# Designing a minibinder against an anti-sigma factor antagonist

The surface this binder covers on its target, an anti-sigma factor antagonist, is mostly helical: a patch of leucine, isoleucine and threonine side chains, flanked by an arginine and by an aspartate and two serines. A 75-residue minibinder lays its second and third helices across it.

Target sequence: MNAEALNVEVTVVDPEVAVVAVQGDLDADTGTYLHHQLANQLVHGRRHLVLDLRAVPFMDSSGLGIIIRAINDTKRVDGSVRLAALAPALRRLLDLTGISVTTPVHADPEEALAAIPRTPPAPAAAESEGGASAGADRAATGPVPGSG

Starting binder: SISVKEIRDKLEELKELIERAKEKGFPPDEYELQENALKKMLEDLKEGKFTEEDYYILKDLVKYLKRKEREAAQQ

Backbone model:
């Protein structure tokens, strides 16, 4: 089969923020296409992604794994992933696997966008006081790099 | 209806798959979802909150790791 079973539509909201609307079942076969589409957004400078899952009627653990990989990838560039408009069954999968604790889930994409920090580029004073080191901390996995 | 024994047996199967994945050096991303779900499902079972829908999710989680294990063995 092919990636055309899953449709992905990207709306760039600003240079660092995109909404990624997904349509179709999200599983091991289709999830790879989604992963590549999300990775492409990071290459083009997006740091914050909103996944609009309104049109995803089914997602299994393989599909969820692809979303987790995207979450980890955005963390490496000090960004974020937010999920929006999940059907109740998909929400239960997230709850059981713990993703809803670490990844914000919103009723719709507009709510998710409103929650993204929209500060002026780099409040330098706060980062300088925290000892932030650009680049070096992006290799770290997990929480915000050691620049607190 | 699904018995508590069936549920516990499937949870034990998931636990064993997670342990094997760790022993084989799989990246945490390959089993972290299953590990989180196992913890939550064990808690829910103790509290009488485990549902039939949860059992289908549990089967899916087990199926995923079995597939990853088979794929690794076919290298």
């Amino acid at each position: 089969m092919n990636a055309e079973a899953l449709n992905v539509e990207v709306t760039v909201v600003d240079p660092e923020v995109a909404v990624v609307a997904v349509q179709g079942d999200l599983d091991a076969d289709t999830g790879t296409y989604l992963h590549h589409q999300l990775a492409n957004q990071l290459v083009h400078g997006r740091r914050h992604l909103v996944l609009d899952l309104r049109a995803v009627p089914f997602m299994d653990s393989s599909g969820l794994g692809i979303i987790i990989r995207a979450i980890n990838d955005t963390k490496r560039v000090d960004g974020s992933v937010r999920l929006a408009a999940l059907a109740p069954a998909l929400r239960r999968l997230l709850d059981l696997t713990g993703i809803s604790v670490t990844t914000p889930v919103h009723a719709d994409p507009e709510e998710a966008l409103a929650a993204i920090p929209r500060t002026p580029p780099a409040p330098a004073a706060a980062e300088s006081e925290g000892g932030a080191s650009a680049g070096a901390d992006r290799a770290a996995t997990g929480p915000v790099p050691g620049s607190g | 209806s699904i018995s508590v024994k069936e549920i516990r047996d499937k949870l034990e199967e998931l636990k064993e798959l997670i342990e094997r994945a760790k022993e084989k050096g799989f990246p945490p991303d390959e089993y972290e979802l299953q590990e989180n779900a196992l913890k939550k499902m064990l808690e829910d079972l103790k509290e009488g909150k485990f549902t039939e829908e949860d059992y289908y999710i549990l089967k899916d989680l087990v199926k995923y790791l079995k597939r990853k294990e088979r794929e690794a063995a076919q290298q």

All structures and effects here are model predictions, untested by experiment. Each design is made from, and compared with, the template, meaning the best design so far. Residues belong to the binder unless marked as the target's.

## Along the two contact helices

A37Y in the binder likely makes a far poorer binder than the template. A37, on helix 2, sits against target L96 and T97, close enough for a backbone-to-backbone hydrogen bond with that leucine. With tyrosine, no reliable binding pose emerges, probably because the ring cannot fit so narrow a gap.

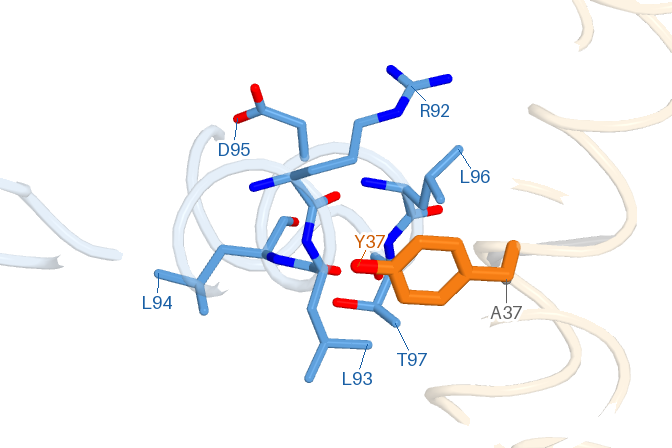
A37Y laid onto the template's pose near target L96 and T97, with the old side chain gray, the new one orange and target residues blue. Each close-up shows one of several predicted models, with close polar atoms joined by dashes; some don't hold up in repeat predictions, and the text doesn't count them.

Variant D54L/Y64M/R67A is modelled as a severely compromised binder. On the template's helix 3, D54 forms a salt bridge with target R92, while Y64 rests on target S62 and R67 hydrogen-bonds to it. The nonpolar replacements cannot make those polar bonds, though the resulting pose is too uncertain to show which loss matters.

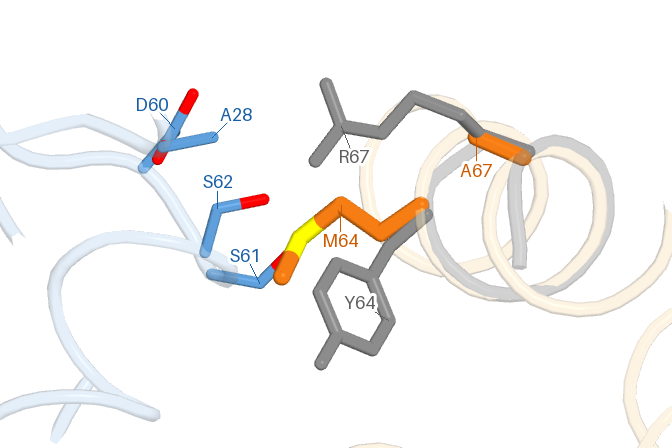
Y64M and R67A laid onto the template's pose near target A28, D60, S61 and S62.

For the L33K/N36R/Y64K variant, predicted affinity falls steeply. L33 normally nestles among target L64, I68, T97 and I99, and N36 hydrogen-bonds to the backbone of target T97. The variant has no dependable pose. A charge in that hydrophobic patch is a plausible cause, but N36 and the Y64 ring go at the same time.

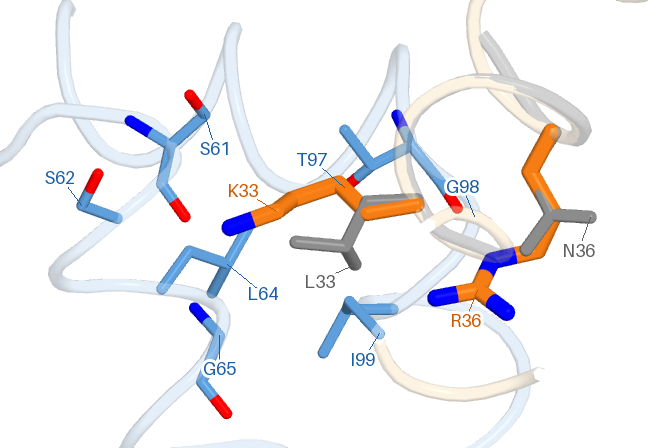
L33K and N36R laid onto the template's pose near target L64, T97, G98 and I99.

A37V/D54G likely binds much more weakly than the template. Valine adds a branch where A37 approaches target L96 and T97, while glycine removes an acid from target R92 and may loosen helix 3. Either could explain why the binder can no longer be placed with confidence.

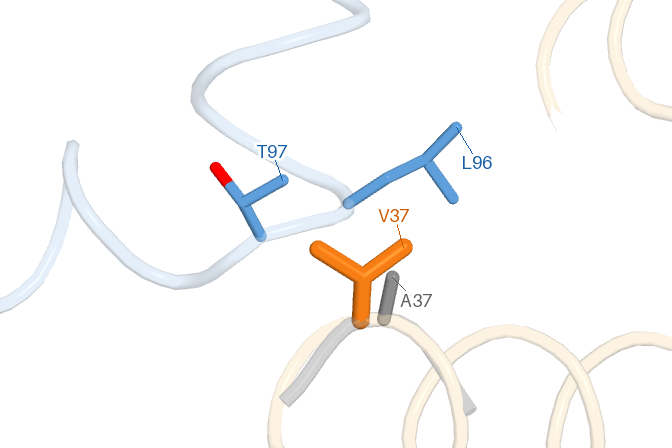
A37V laid onto the template's pose beside target L96 and T97.

## The hydrophobic patch around target L96 and T97

Variant M41L behaves as an improved binder in the prediction and becomes the template. Both side chains reach from helix 2 to target L96, so the contact partner is unchanged. Leucine may fit it more snugly, or have less flexibility to give up on binding.

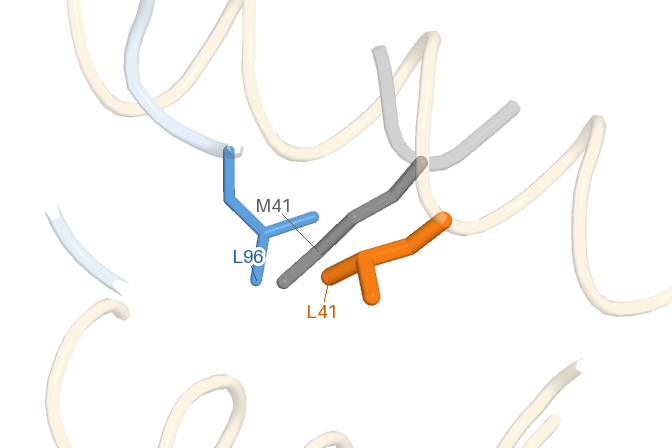
M41L beside target L96.

For the I57V variant, computed affinity drops sharply. I57, on helix 3, lies against target R92, L93 and L96. Valine keeps both leucines but loses the arginine, and N36 also stops packing against target T97. The position appears sensitive to the loss of even one carbon.

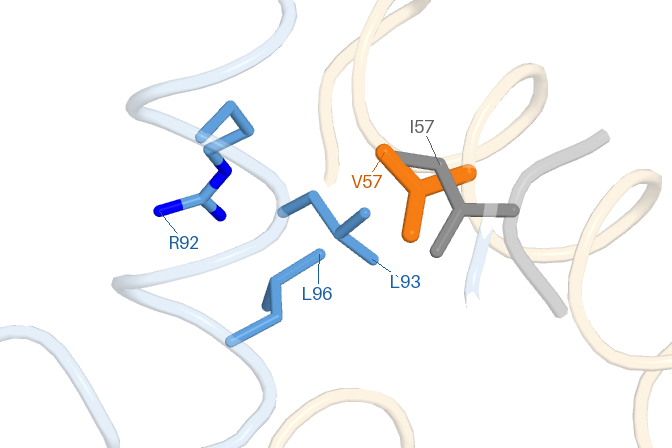
I57V among target R92, L93 and L96.

L33I likely leaves the binder on par with the template, which keeps leucine. Isoleucine still meets target I68 and T97 but no longer reaches target L64, suggesting that this contact is dispensable.

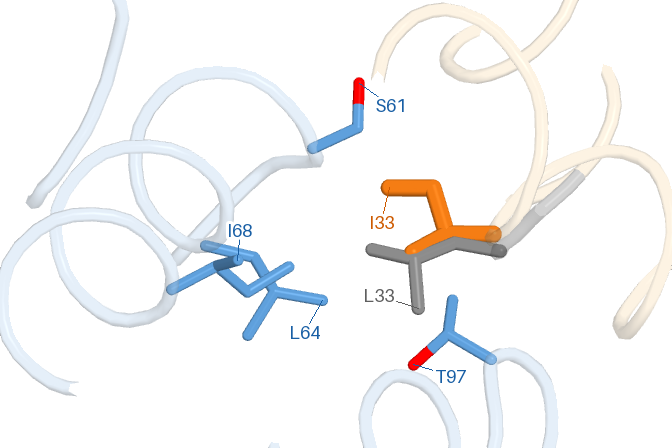
L33I near target S61, L64, I68 and T97.

Variant L33A/E53Q/L61M is predicted to be a greatly improved binder, and all three changes are carried forward. A33 gives up target L64 and I68 while staying against target T97. Q53 leans on target R92 as the glutamate does, and adds a hydrogen bond to the backbone of target A89, plausibly because an amide can donate one where a carboxylate cannot. M61 brushes target L93, on top of leucine's faint contacts with target S61 and T97. The new bond is an appealing explanation, but no change is isolated here.

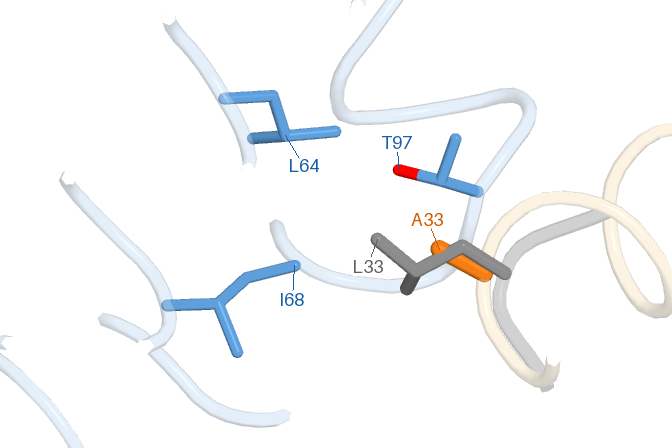
L33A near target L64, I68 and T97.

For the L41P/R67F variant, expected affinity falls a long way, and the pose becomes unreliable. Proline replaces the leucine resting on target L96 and probably distorts helix 2. Phenylalanine, meanwhile, cannot reproduce the hydrogen bond from R67 to target S62.

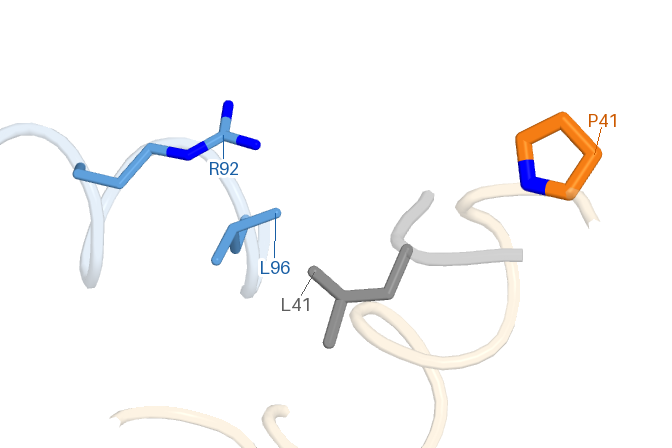
L41P laid onto the template's pose near target R92 and L96.

A33I/A37G/D44N likely gives a far poorer binder than the template. The pose shifts, with I33 reaching target L64, I68 and I99 as well as T97, and Q53 settling against target A89. However, G37 keeps only its backbone hydrogen bond, losing alanine's packing against target L96 and T97, and neutral N44 loses the salt bridge to target R92. The added hydrophobic contact apparently does not compensate.

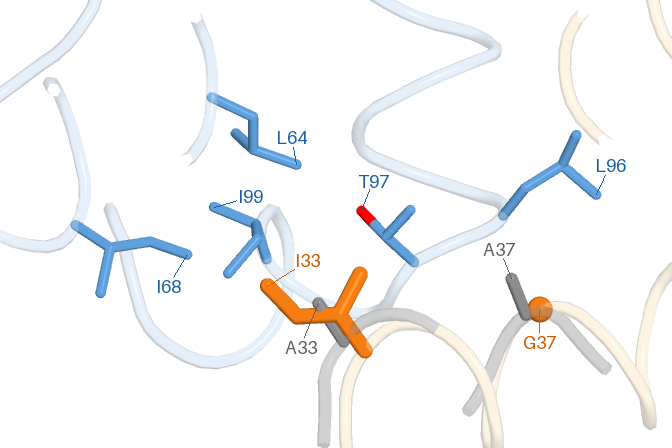
A33I and A37G with target L64, I68, L96, T97 and I99.

Variant Q34D/K40L/Q53D is modelled as a badly compromised binder. L40 lies against target L96 just as lysine does, but D34 loses a glancing contact with target S61, and the shorter D53 lets go of target A89 and R92. N36 gains a hydrogen bond to the backbone of target L96, while A37 comes off target T97. The losses at position 53 are a reasonable suspect, though the three effects cannot be separated.

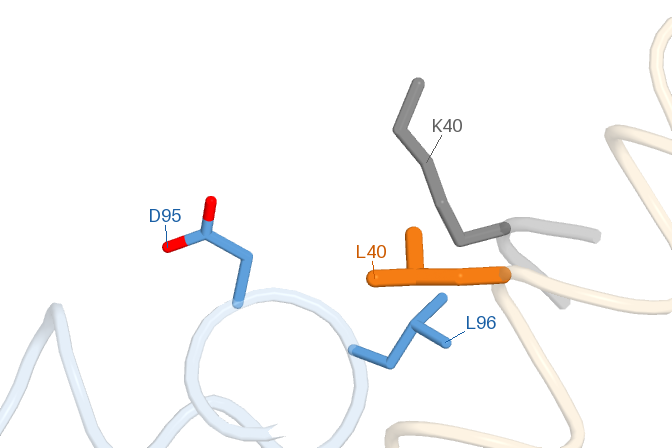
K40L beside target D95 and L96.

For the A33K variant, predicted affinity falls heavily. Lysine reaches target I68 and I99 in addition to T97, but brings a charge to a largely nonpolar surface. A37 also loses target T97, and Q53 moves its packing from target R92 to A89, so the long side chain may disturb how the binder sits.

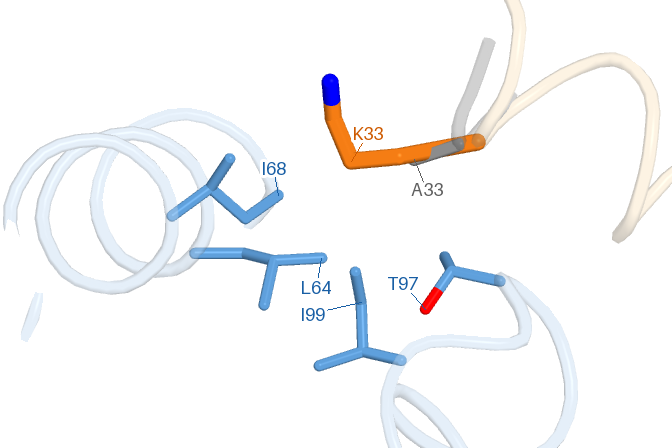
A33K near target L64, I68, T97 and I99.

## The polar flanks and neighbouring packing

L41E/D54E/D60N likely makes a much weaker binder, with no trustworthy pose. E41 would put a charge against target L96, and E54 lengthens an acid paired with target R92. Binder D60 hydrogen-bonds to the side chain and backbone of target S61 despite lying near the like-charged target D60. Asparagine might ease that repulsion, but any benefit is invisible in this combination.

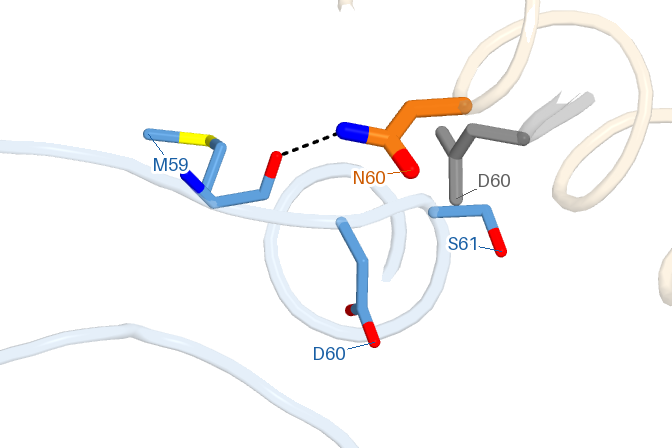
Binder D60N near target M59, D60 and S61.

Variant N36E/Y56L behaves as an improved binder in the model and becomes the template. E36 stays against target T97 but loses asparagine's hydrogen bond to its backbone. Position 56 has no lasting target contact before or after, so the contacts do not explain the gain.

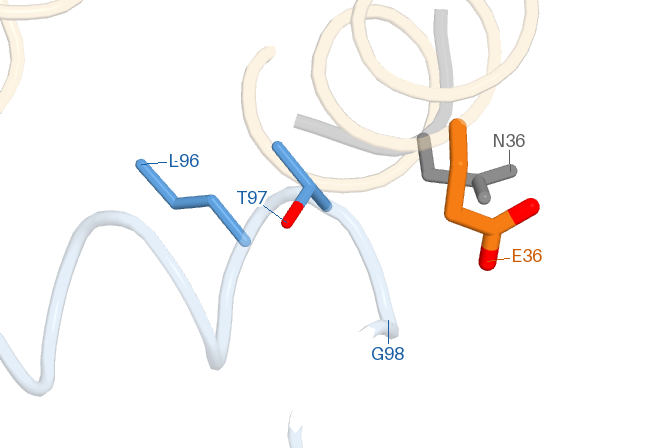
N36E beside target L96, T97 and G98.

For the D44S/I57A variant, computed affinity drops steeply. Serine abandons the salt bridge to target R92, and alanine only grazes target L96 where isoleucine spans target R92, L93 and L96. Q53 also loses its hydrogen bond to target A89. Together, the shorter side chains seem to loosen the hold on this target helix.

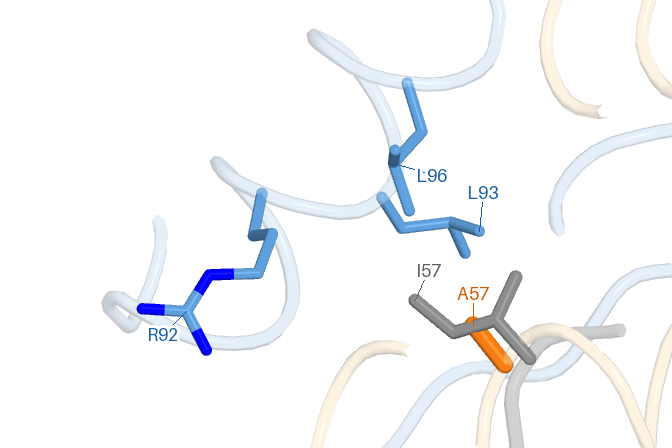
I57A among target R92, L93 and L96.

A33V/E36S/L41V is likely a poorer binder than the template. All three positions keep their packing partners, target T97 for the first two and target L96 for the third. S36 adds a hydrogen bond to the backbone of target L96, while Q53 trades its bond to target A89 for simple packing. That trade may contribute, as may the weaker helix preference of valine and serine.

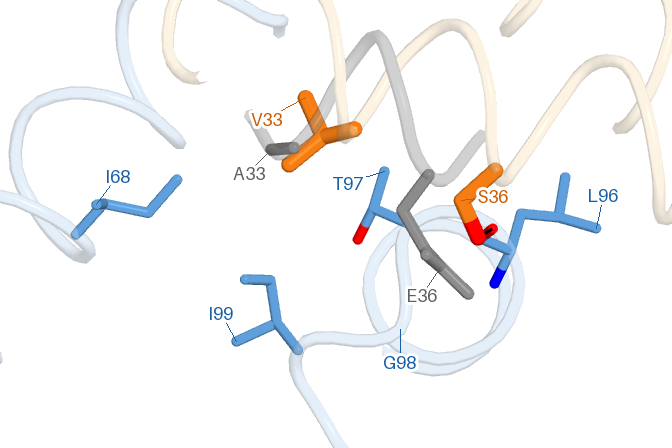
E36S and A33V near target I68, L96, T97 and I99.

Variant E30D/R67V is predicted to be a severely compromised binder, without a well-defined pose. The contacts say little about why: E30 has no persistent partner on the target, and in this template R67 only skims target A28 and S62. Both replacements are poorer helix formers, so the cost could lie within the binder.

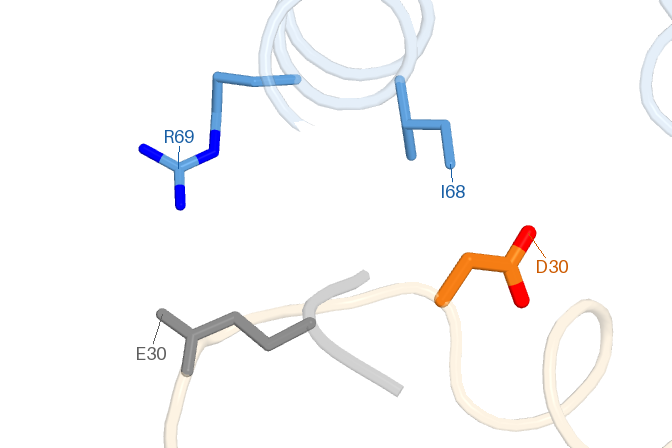
E30D laid onto the template's pose near target I68 and R69.

For the D44E/D54P variant, expected affinity falls sharply. E44 preserves its salt bridge with target R92, but P54 loses the other one, and I57 slips off the same arginine. A new hydrogen bond from K40 to the backbone of target D95 and packing of Q53 against target A89 do not rescue it. Proline, which may also distort helix 3, is the likelier cause, though it is not tried alone.

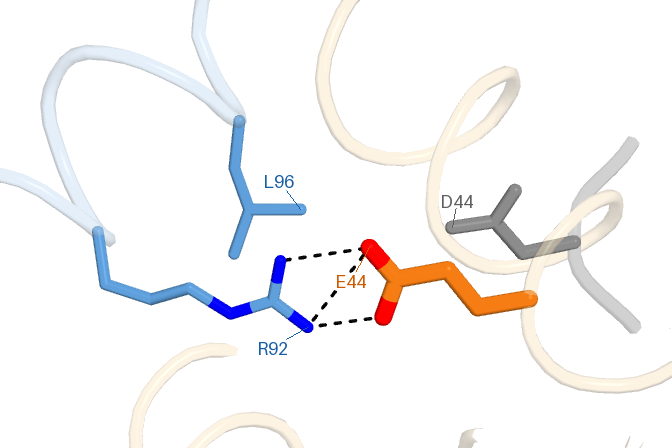
D44E beside target R92 and L96.

Y64M likely leaves a far poorer binder than the template. Methionine touches target S61 and S62 just as tyrosine does, so the contact partners do not account for the drop. A broad, rigid ring may cover these small residues better than a flexible chain.

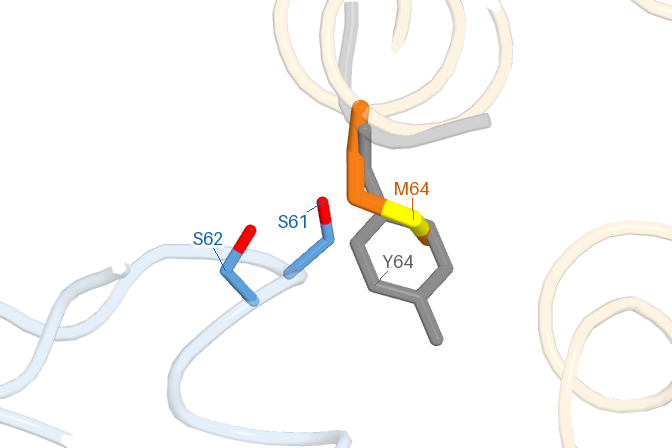
Y64M beside target S61 and S62.

## The whole interface

The best design carries L33A/N36E/M41L/E53Q/Y56L/L61M. It is predicted to bind far better than the starting binder, and its interface is modelled with confidence.

Final binder: SISVKEIRDKLEELKELIERAKEKGFPPDEYEAQEEALKKLLEDLKEGKFTEQDYLILKDMVKYLKRKEREAAQQ

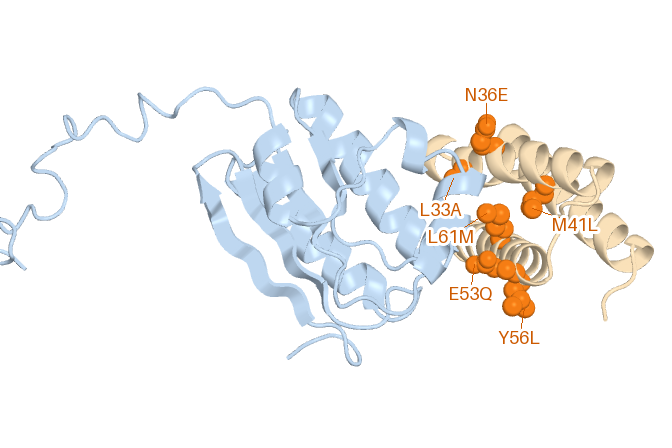
The final complex, with the target pale blue, the binder pale orange and side chains that differ from the start as orange spheres.

The predictions favor a binder that closely surrounds target L96, using alanine at 37, leucine at 41 and isoleucine at 57, with K40 alongside. Around target R92, they favor acids at 44 and 54, plus a glutamine at 53 that reaches the backbone of target A89, although that evidence comes from combined changes. At target S61 and S62, the preferred design keeps the Y64 ring and the hydrogen bonds of binder D60. Beside target T97, alanine at 33 is enough, and glutamate is accepted at 36.

The single changes argue against a bulky ring at 37, lysine at 33, a shorter side chain at 57 and methionine at 64. Less directly, the combinations warn against proline or glycine in the contact helices, removing the acids around target R92, and replacing R67. In these models, a close fit around target L96 and R92 appears to matter more than reaching extra hydrophobic surface.